The target was the bacterial penicillinase repressor: MPQLKESELEVLRILWEQGPQKPAEIQEQFAWIIENGTLRSVLRGLVESGHATREKQGKAYFYRASASKRNMLSKMFRRMADVFTGGSPAELITQLVQAEKLSPDEIEQLRQIAQDEPKRPKKKQRK

The starting design was a 90-residue minibinder: NLSLKELRFRYRRLQYSVIYKIAKLYMKFLRLQEAEEEEEEEEEEEEEEEEMTEEEREEKLEKLAKFFYPLMGDYIQELIEKALEKLASQ

Here is the predicted structure of the unmutated complex.
Amino acid sequence: MPQLKESELEVLRILWEQGPQKPAEIQEQFAWIIENGTLRSVLRGLVESGHATREKQGKAYFYRASASKRNMLSKMFRRMADVFTGGSPAELITQLVQAEKLSPDEIEQLRQIAQDEPKRPKKKQRK
Amino acid sequence: NLSLKELRFRYRRLQYSVIYKIAKLYMKFLRLQEAEEEEEEEEEEEEEEEEMTEEEREEKLEKLAKFFYPLMGDYIQELIEKALEKLASQ
């Protein structure tokens, strides 16, 4: 099953941050130079795979991300976990943390800090 | 024993290290999908461009890390917390 590559992920990032966009607006916000034809091909693939939708307004299409960031991340990590661990995203991340080779004392200290950290303070979004 | 400020710094460092590893795994995942597609097509009358240069690899890692980094607060942080809880219980 094909996975999203850098250009596809960058389109989705822009759409999640900015909301619906025309291709020219997406192109201007890319973190690197992408050619118009390549961008159009990326957008078409995202629509065909269901990761984006589009709506025609006048002569141009506006593109919108179809799923939330969280849903897409969870699916991406699920696929990776299936391949690399045969388990869940939590098991995958556990293996990545184990690769840090932390001592038991360090693990307990970090566990307590992680529990004490504030979570998702949904700060200001736009002005 | 470490101060609270030092522990928070180390926690943030762990988070960034995990993000970098996620980006590396995603690159590997993409290469594995490429290999599966190649096997399905079969007949290799095709010559392959092999490895990326180190510079190209680092550039792709940076792009993927930029994608994953803003998502650290919610989903990935929850998974790291669960990982630490599991490891601490062993």

The site combined a hydrophobic stretch of the target's helices, including M76, F77, M80, F84, I93 and L96, with a region near its N-terminus and charged residues such as E100, R111 and E117. The binder met it with helices 1 and 3. All structures and outcomes were computed, and none was measured in the laboratory. Substitutions always refer to the binder.

## Design 1: V18F+K21P+L84M

In helix 1, V18 grazed the target's I93, L96 and V97, while K21 lay against its L96 and formed a salt bridge with its E100. In helix 3, L84 touched the target's L110 and R111. The variant was predicted to associate far less readily than the starting design. No reliable binding arrangement emerged. Proline may have disrupted helix 1, although its effect could not be separated from the others.

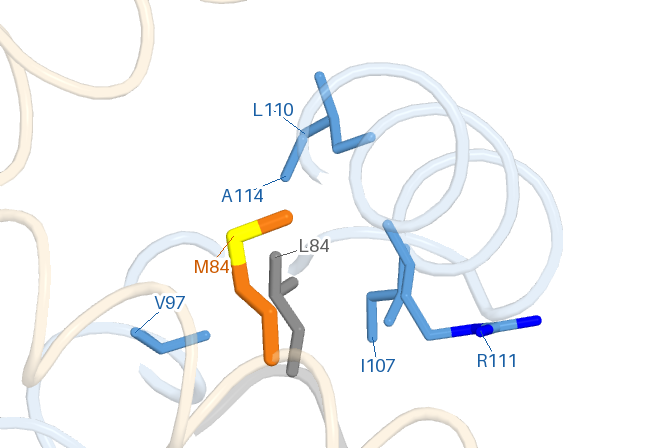
L84M near the target's L110 and R111, with the old side chain gray, the new one orange and target residues blue. Dashes in these pictures mark polar contacts in a single prediction; only those that persist from model to model count as bonds in the text.

## Design 2: E85S

E85, in helix 3, touched the target's R111 and hydrogen-bonded to its Q115. The substitution was computed to be neutral for binding. Serine scarcely reached either residue, suggesting that these contacts contributed little.

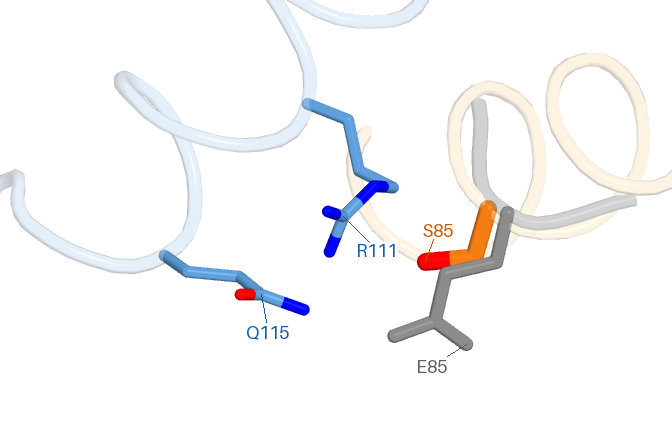
E85S beside the target's R111 and Q115.

## Design 3: S17N+L71I+L84Q

S17 hydrogen-bonded to the target's E100, L71 rested on its K69 and L73, and L84 on its L110 and R111. Predicted binding deteriorated sharply. N17 kept the hydrogen bond, but I71 met the target's L9 and R13 instead, Q84 made no lasting contact, and helix 1 lost contacts around binder R10 and Y11. Placing polar glutamine at a hydrophobic contact was one plausible cause.

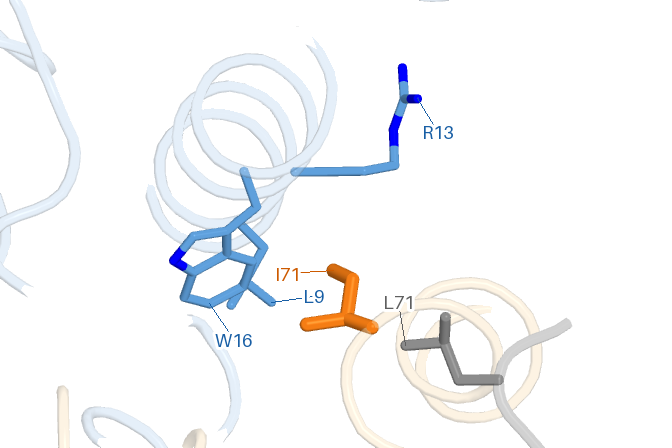
L71I near the target's L9, R13 and W16, with the old binder superimposed on the new pose.

## Design 4: K21N+L25T+A83F

K21 contacted the target's L96 and E100, L25 its M80, F84 and L96, and A83 its I93, T94 and V97. Together, the substitutions were expected to compromise binding severely. The complex could not be modelled with confidence. Shorter polar residues may have weakened the hold of helix 1, or phenylalanine may have crowded the space that alanine occupied.

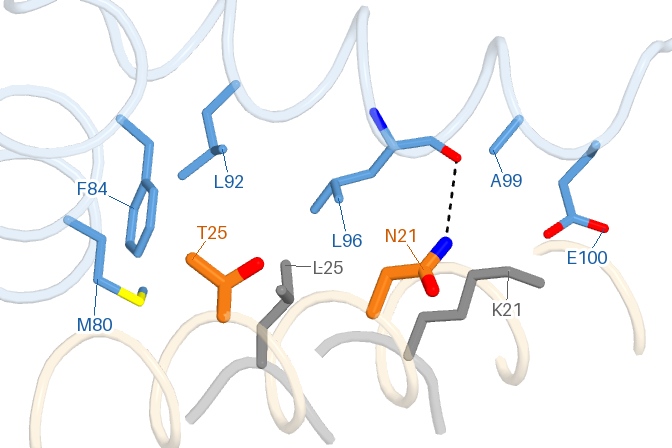
L25T and K21N near the target's M80, F84, L96 and E100.

## Design 5: L84M

The leucine facing the target's L110 and R111 was now replaced on its own. The variant was predicted to associate about as readily as the starting design. Methionine, similarly hydrophobic, kept both contacts and reached the target's I107, although binder E85 lost its hydrogen bond. This tolerance pointed to V18F, K21P or both as the difficulty in design 1.

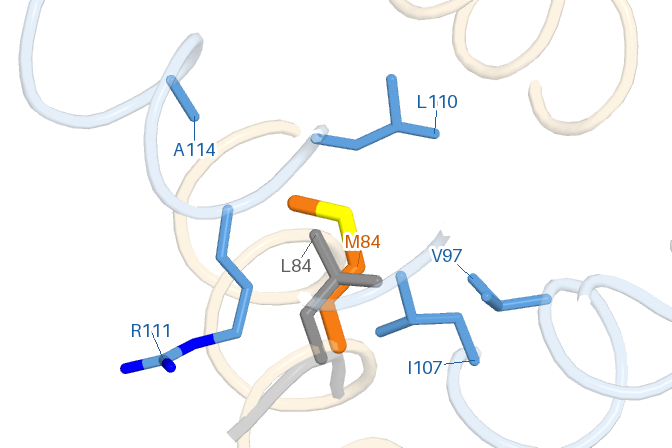
L84M among the target's I107, L110 and R111.

## Design 6: I22V

I22, in helix 1, lay against the target's F77 and I93. Shortening it was neutral for modelled binding. Valine retained only F77, but binder V18 settled against the target's I93 and L96, perhaps compensating.

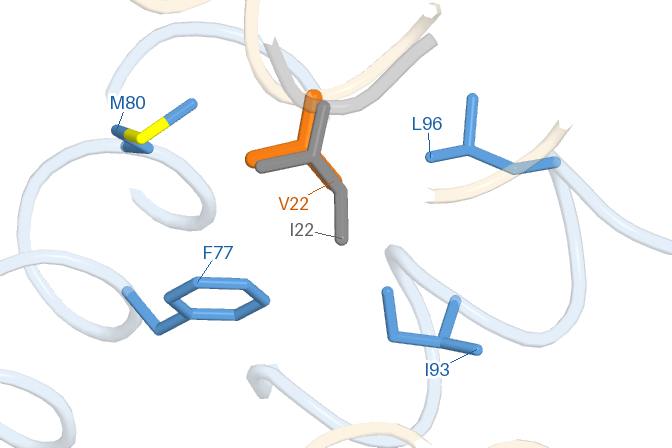
I22V facing the target's F77 and I93.

## Design 7: F67S

F67, in helix 3, sat against the target's L9, W16 and M72. Predicted binding improved, and this became the best design so far. Serine hydrogen-bonded to the target's E10, while binder F68 gained contact with the target's L9 and binder P70 with its R13. Removing the ring apparently allowed a polar interaction and let neighbouring residues fit more closely.

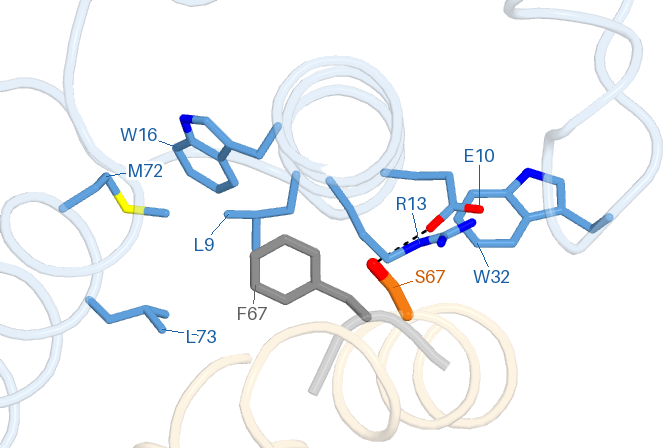
F67S near the target's L9, E10, W16 and M72.

## Design 8: F29D+K66I+L84F

F29, in helix 1, touched the target's Q3, R79, M80, V83 and F84. K66 touched its A31, and L84 its L110 and R111. Relative to the F67S design, binding was expected to be greatly compromised. D29 formed a salt bridge with the target's R79 and a hydrogen bond with its Q3, but lost M80 and V83. I66 made no stable contact, whereas F84 of the binder reached further, to the target's V97, L102 and I107. Exchanging an aromatic ring for a charge on a hydrophobic patch was a likely, though unisolated, cause.

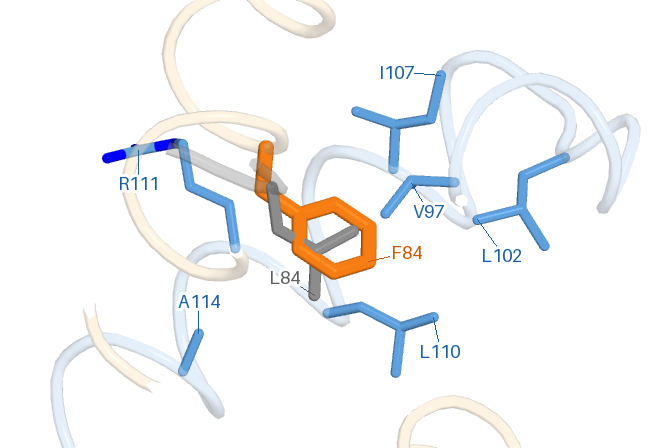
L84F among the target's V97, L102, I107, L110 and R111.

## Design 9: E34W

E34, in helix 1, formed a salt bridge with the target's K5. The variant was predicted to associate less readily than the best design so far. Tryptophan still touched the lysine but could not pair with its charge, which may explain the decline. Binder L64 and P70 also lost contacts.

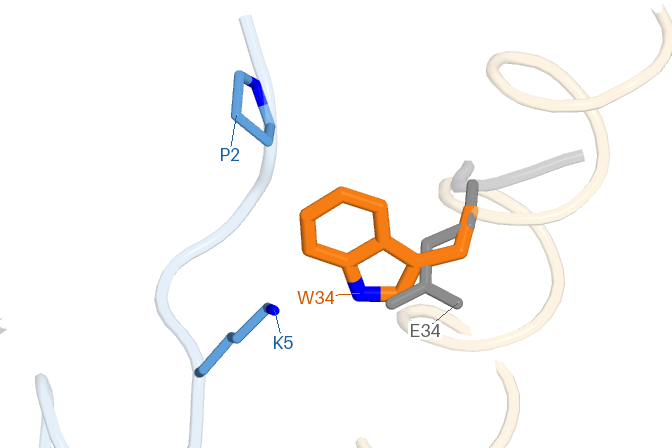
E34W beside the target's P2 and K5.

## Design 10: E38G+P70R+E81A

E38 lay in a loop without lasting target contact. In helix 3, P70 touched the target's R13, and E81 touched its A114 and paired with its K119. The combination was computed to stabilize binding and, added to F67S, became the best design so far. Binder R70 formed a salt bridge with the target's E17 despite lying near the like-charged R13. G38 made no steady contact, and A81 only brushed the target's A114. Binder Y69, Q77 and E85 gained interactions with the target's R120, E117 backbone and R111, respectively. The new charge pairs may have helped, but no single substitution could be credited.

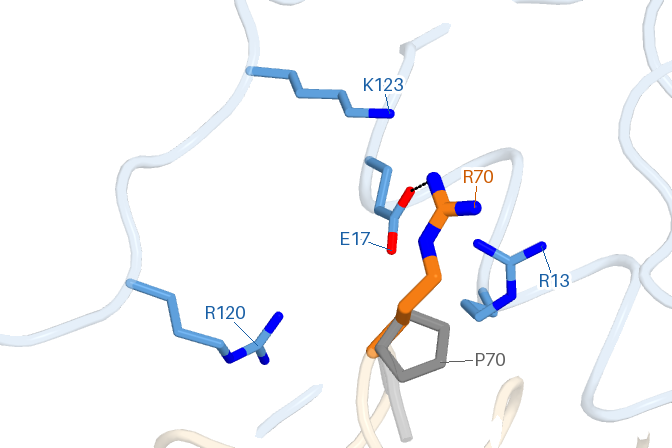
P70R near the target's R13 and E17.

## Design 11: I22V

In this new background, I22 contacted the target's F77, I93 and L96. Predicted binding remained comparable to that of design 10. Valine again kept only F77, and binder V18 again met the target's I93, suggesting that a neighbour could cover a small loss of volume.

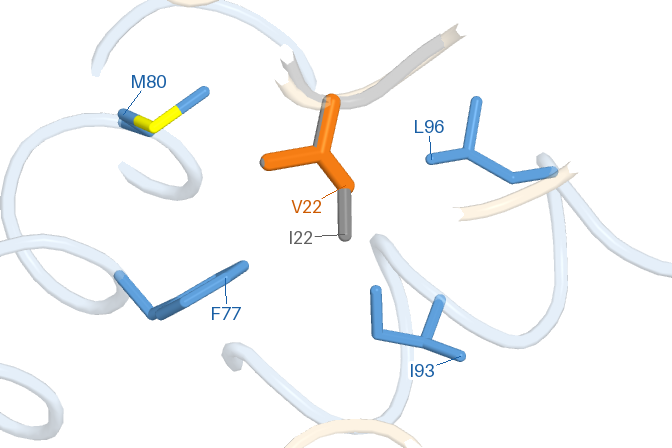
I22V near the target's F77, I93 and L96.

## Design 12: Y26D+E37K+Q77N

Y26, in helix 1, hydrogen-bonded to the backbone of the target's L4 and lay against its L9, M76 and M80. E37 had no persistent contact, and Q77 hydrogen-bonded to the target's E117 backbone. These changes were expected to impair binding heavily. D26 retained only M80, K37 remained unengaged, and N77 lost its hydrogen bond, just grazing the target's R120. Aspartate probably could not replace both the ring and the hydroxyl of tyrosine, though the other substitutions may have contributed.

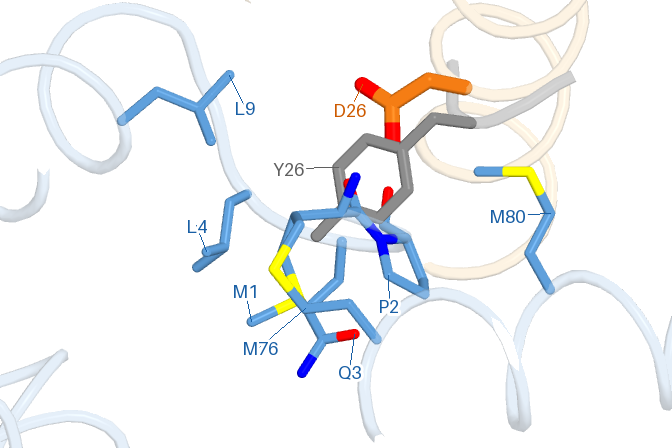
Y26D near the target's L4, L9, M76 and M80.

## Design 13: I22A+K63R+L71E

I22 touched the target's F77, I93 and L96, and K63 its W32. L71 lay against the target's R13, W16 and L73, with a backbone hydrogen bond to its K69. The variant was predicted to associate less readily than design 10. A22 made only faint contacts, R63 left W32, and E71 lay against the target's K69, R70 and L73. Binder Y26 also lost its hydrogen bond. Reduced hydrophobic contact on both helices offered a possible explanation.

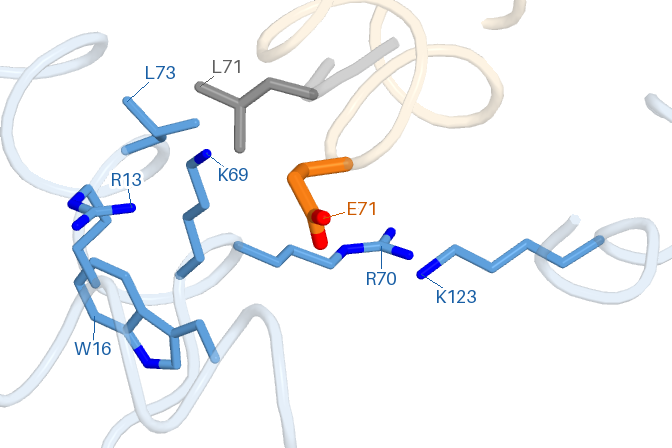
L71E among the target's R13, W16, K69, R70 and L73.

## Design 14: R12E+R70P+A81K

Binder R12 and R70 formed salt bridges with the target's E117 and E17, respectively, and A81 brushed its A114. The combination was computed to be strongly destabilizing for binding. Both bridges disappeared, as did the interactions that binder Y69, Q77 and E85 had gained in design 10, although K81 touched the target's A114 and Q115. Proline at 70 had been present in earlier best designs, so its return probably did not account for the whole decline. Repulsion between binder E12 and the target's E117 may have added to it.

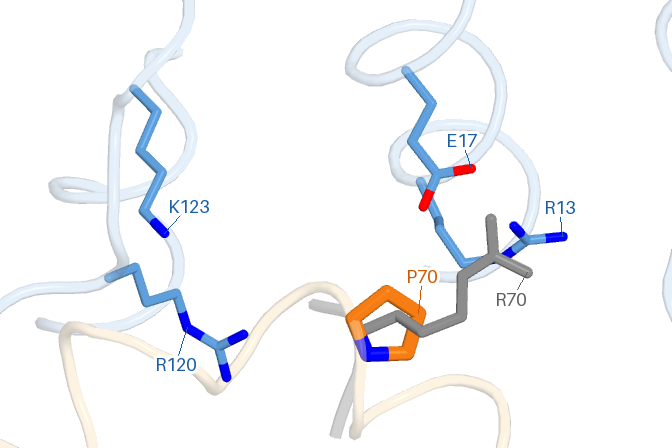
R70P near the target's R13 and E17.

## Design 15: R10M

R10, in helix 1, only skimmed the target's E106 and L110. Modelled binding remained comparable to that of design 10. Methionine rested against both residues, but this extra contact at the interface edge apparently added little.

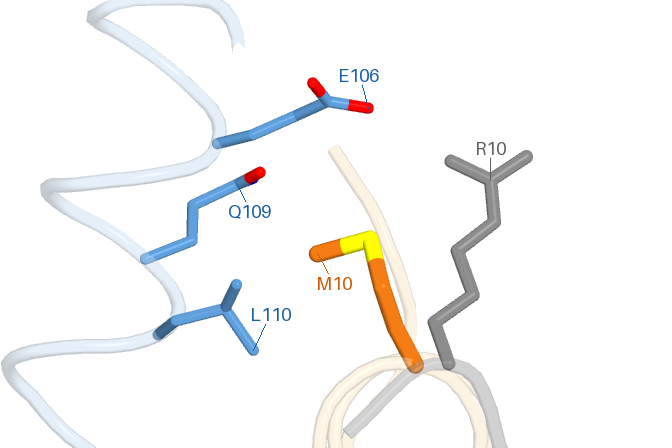
R10M beside the target's E106 and L110.

## Design 16: E37D

E37, in helix 1, had no sustained contact with the target. Binding was expected to be essentially untouched. Aspartate preserved the charge and likewise made no lasting contact, consistent with a position outside the interface.

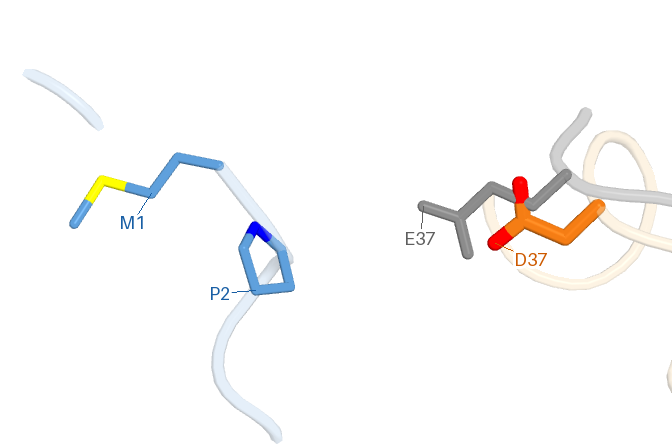
E37D near the target's M1 and P2.

## Design 17: L64P+I76S+L87W

In helix 3, L64 touched the target's W32, I76 its F77, and L87 its T94, V97, Q98 and I107. The variant was predicted to associate far less readily than design 10. P64 met the target's E6 instead, S76 lost its contact, and W87 exchanged the target's T94 for L102. Binder L71 and Q77 lost hydrogen bonds. Proline may have distorted the helix, and serine removed a hydrophobic contact, but the effects could not be separated.

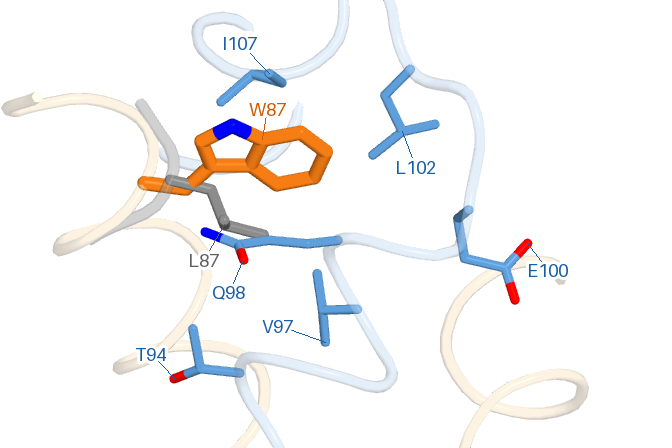
L87W among the target's T94, V97, Q98, L102 and I107.

## The resulting binder

Design 10 was the best overall, carrying E38G+F67S+P70R+E81A: NLSLKELRFRYRRLQYSVIYKIAKLYMKFLRLQEAEEGEEEEEEEEEEEEEMTEEEREEKLEKLAKSFYRLMGDYIQELIAKALEKLASQ

Its interface was modelled with confidence, and its predicted binding was far better than that of the starting design.

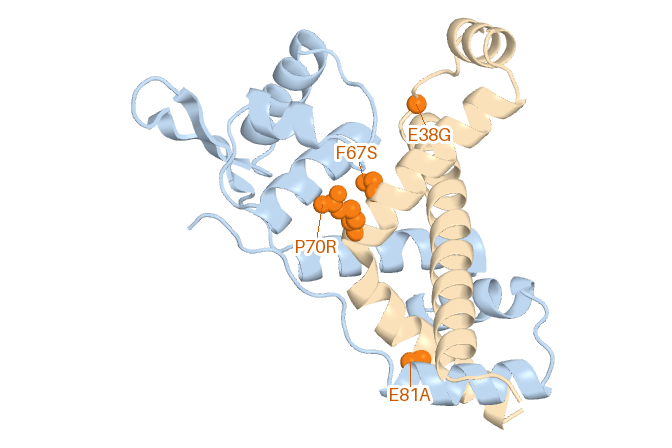
The final complex, with the target pale blue, the binder pale orange and side chains that differ from the start as orange spheres.

The predictions favored a hydrophobic core contributed by both binder helices. In helix 1, I22, L25, Y26 and F29 covered the target's surface around M76, F77, M80, F84 and L96. In helix 3, L71, I76, A83, L84 and L87 extended the contact from its W16 to its L110. Valine at 22 and methionine at 84 were tolerated, while positions 10, 37 and 85 each accepted the single substitution tested.

Around this core, the predictions favored polar residues matched to the target: serine at 67 facing its E10, and glutamate at 34, which had paired with its K5. With less certainty, they also favored arginines at 12 and 70 facing its E117 and E17, and lysine at 21 facing its E100. They argued against new prolines within the helices and against polar or charged residues at the hydrophobic positions, although that evidence came from combined substitutions.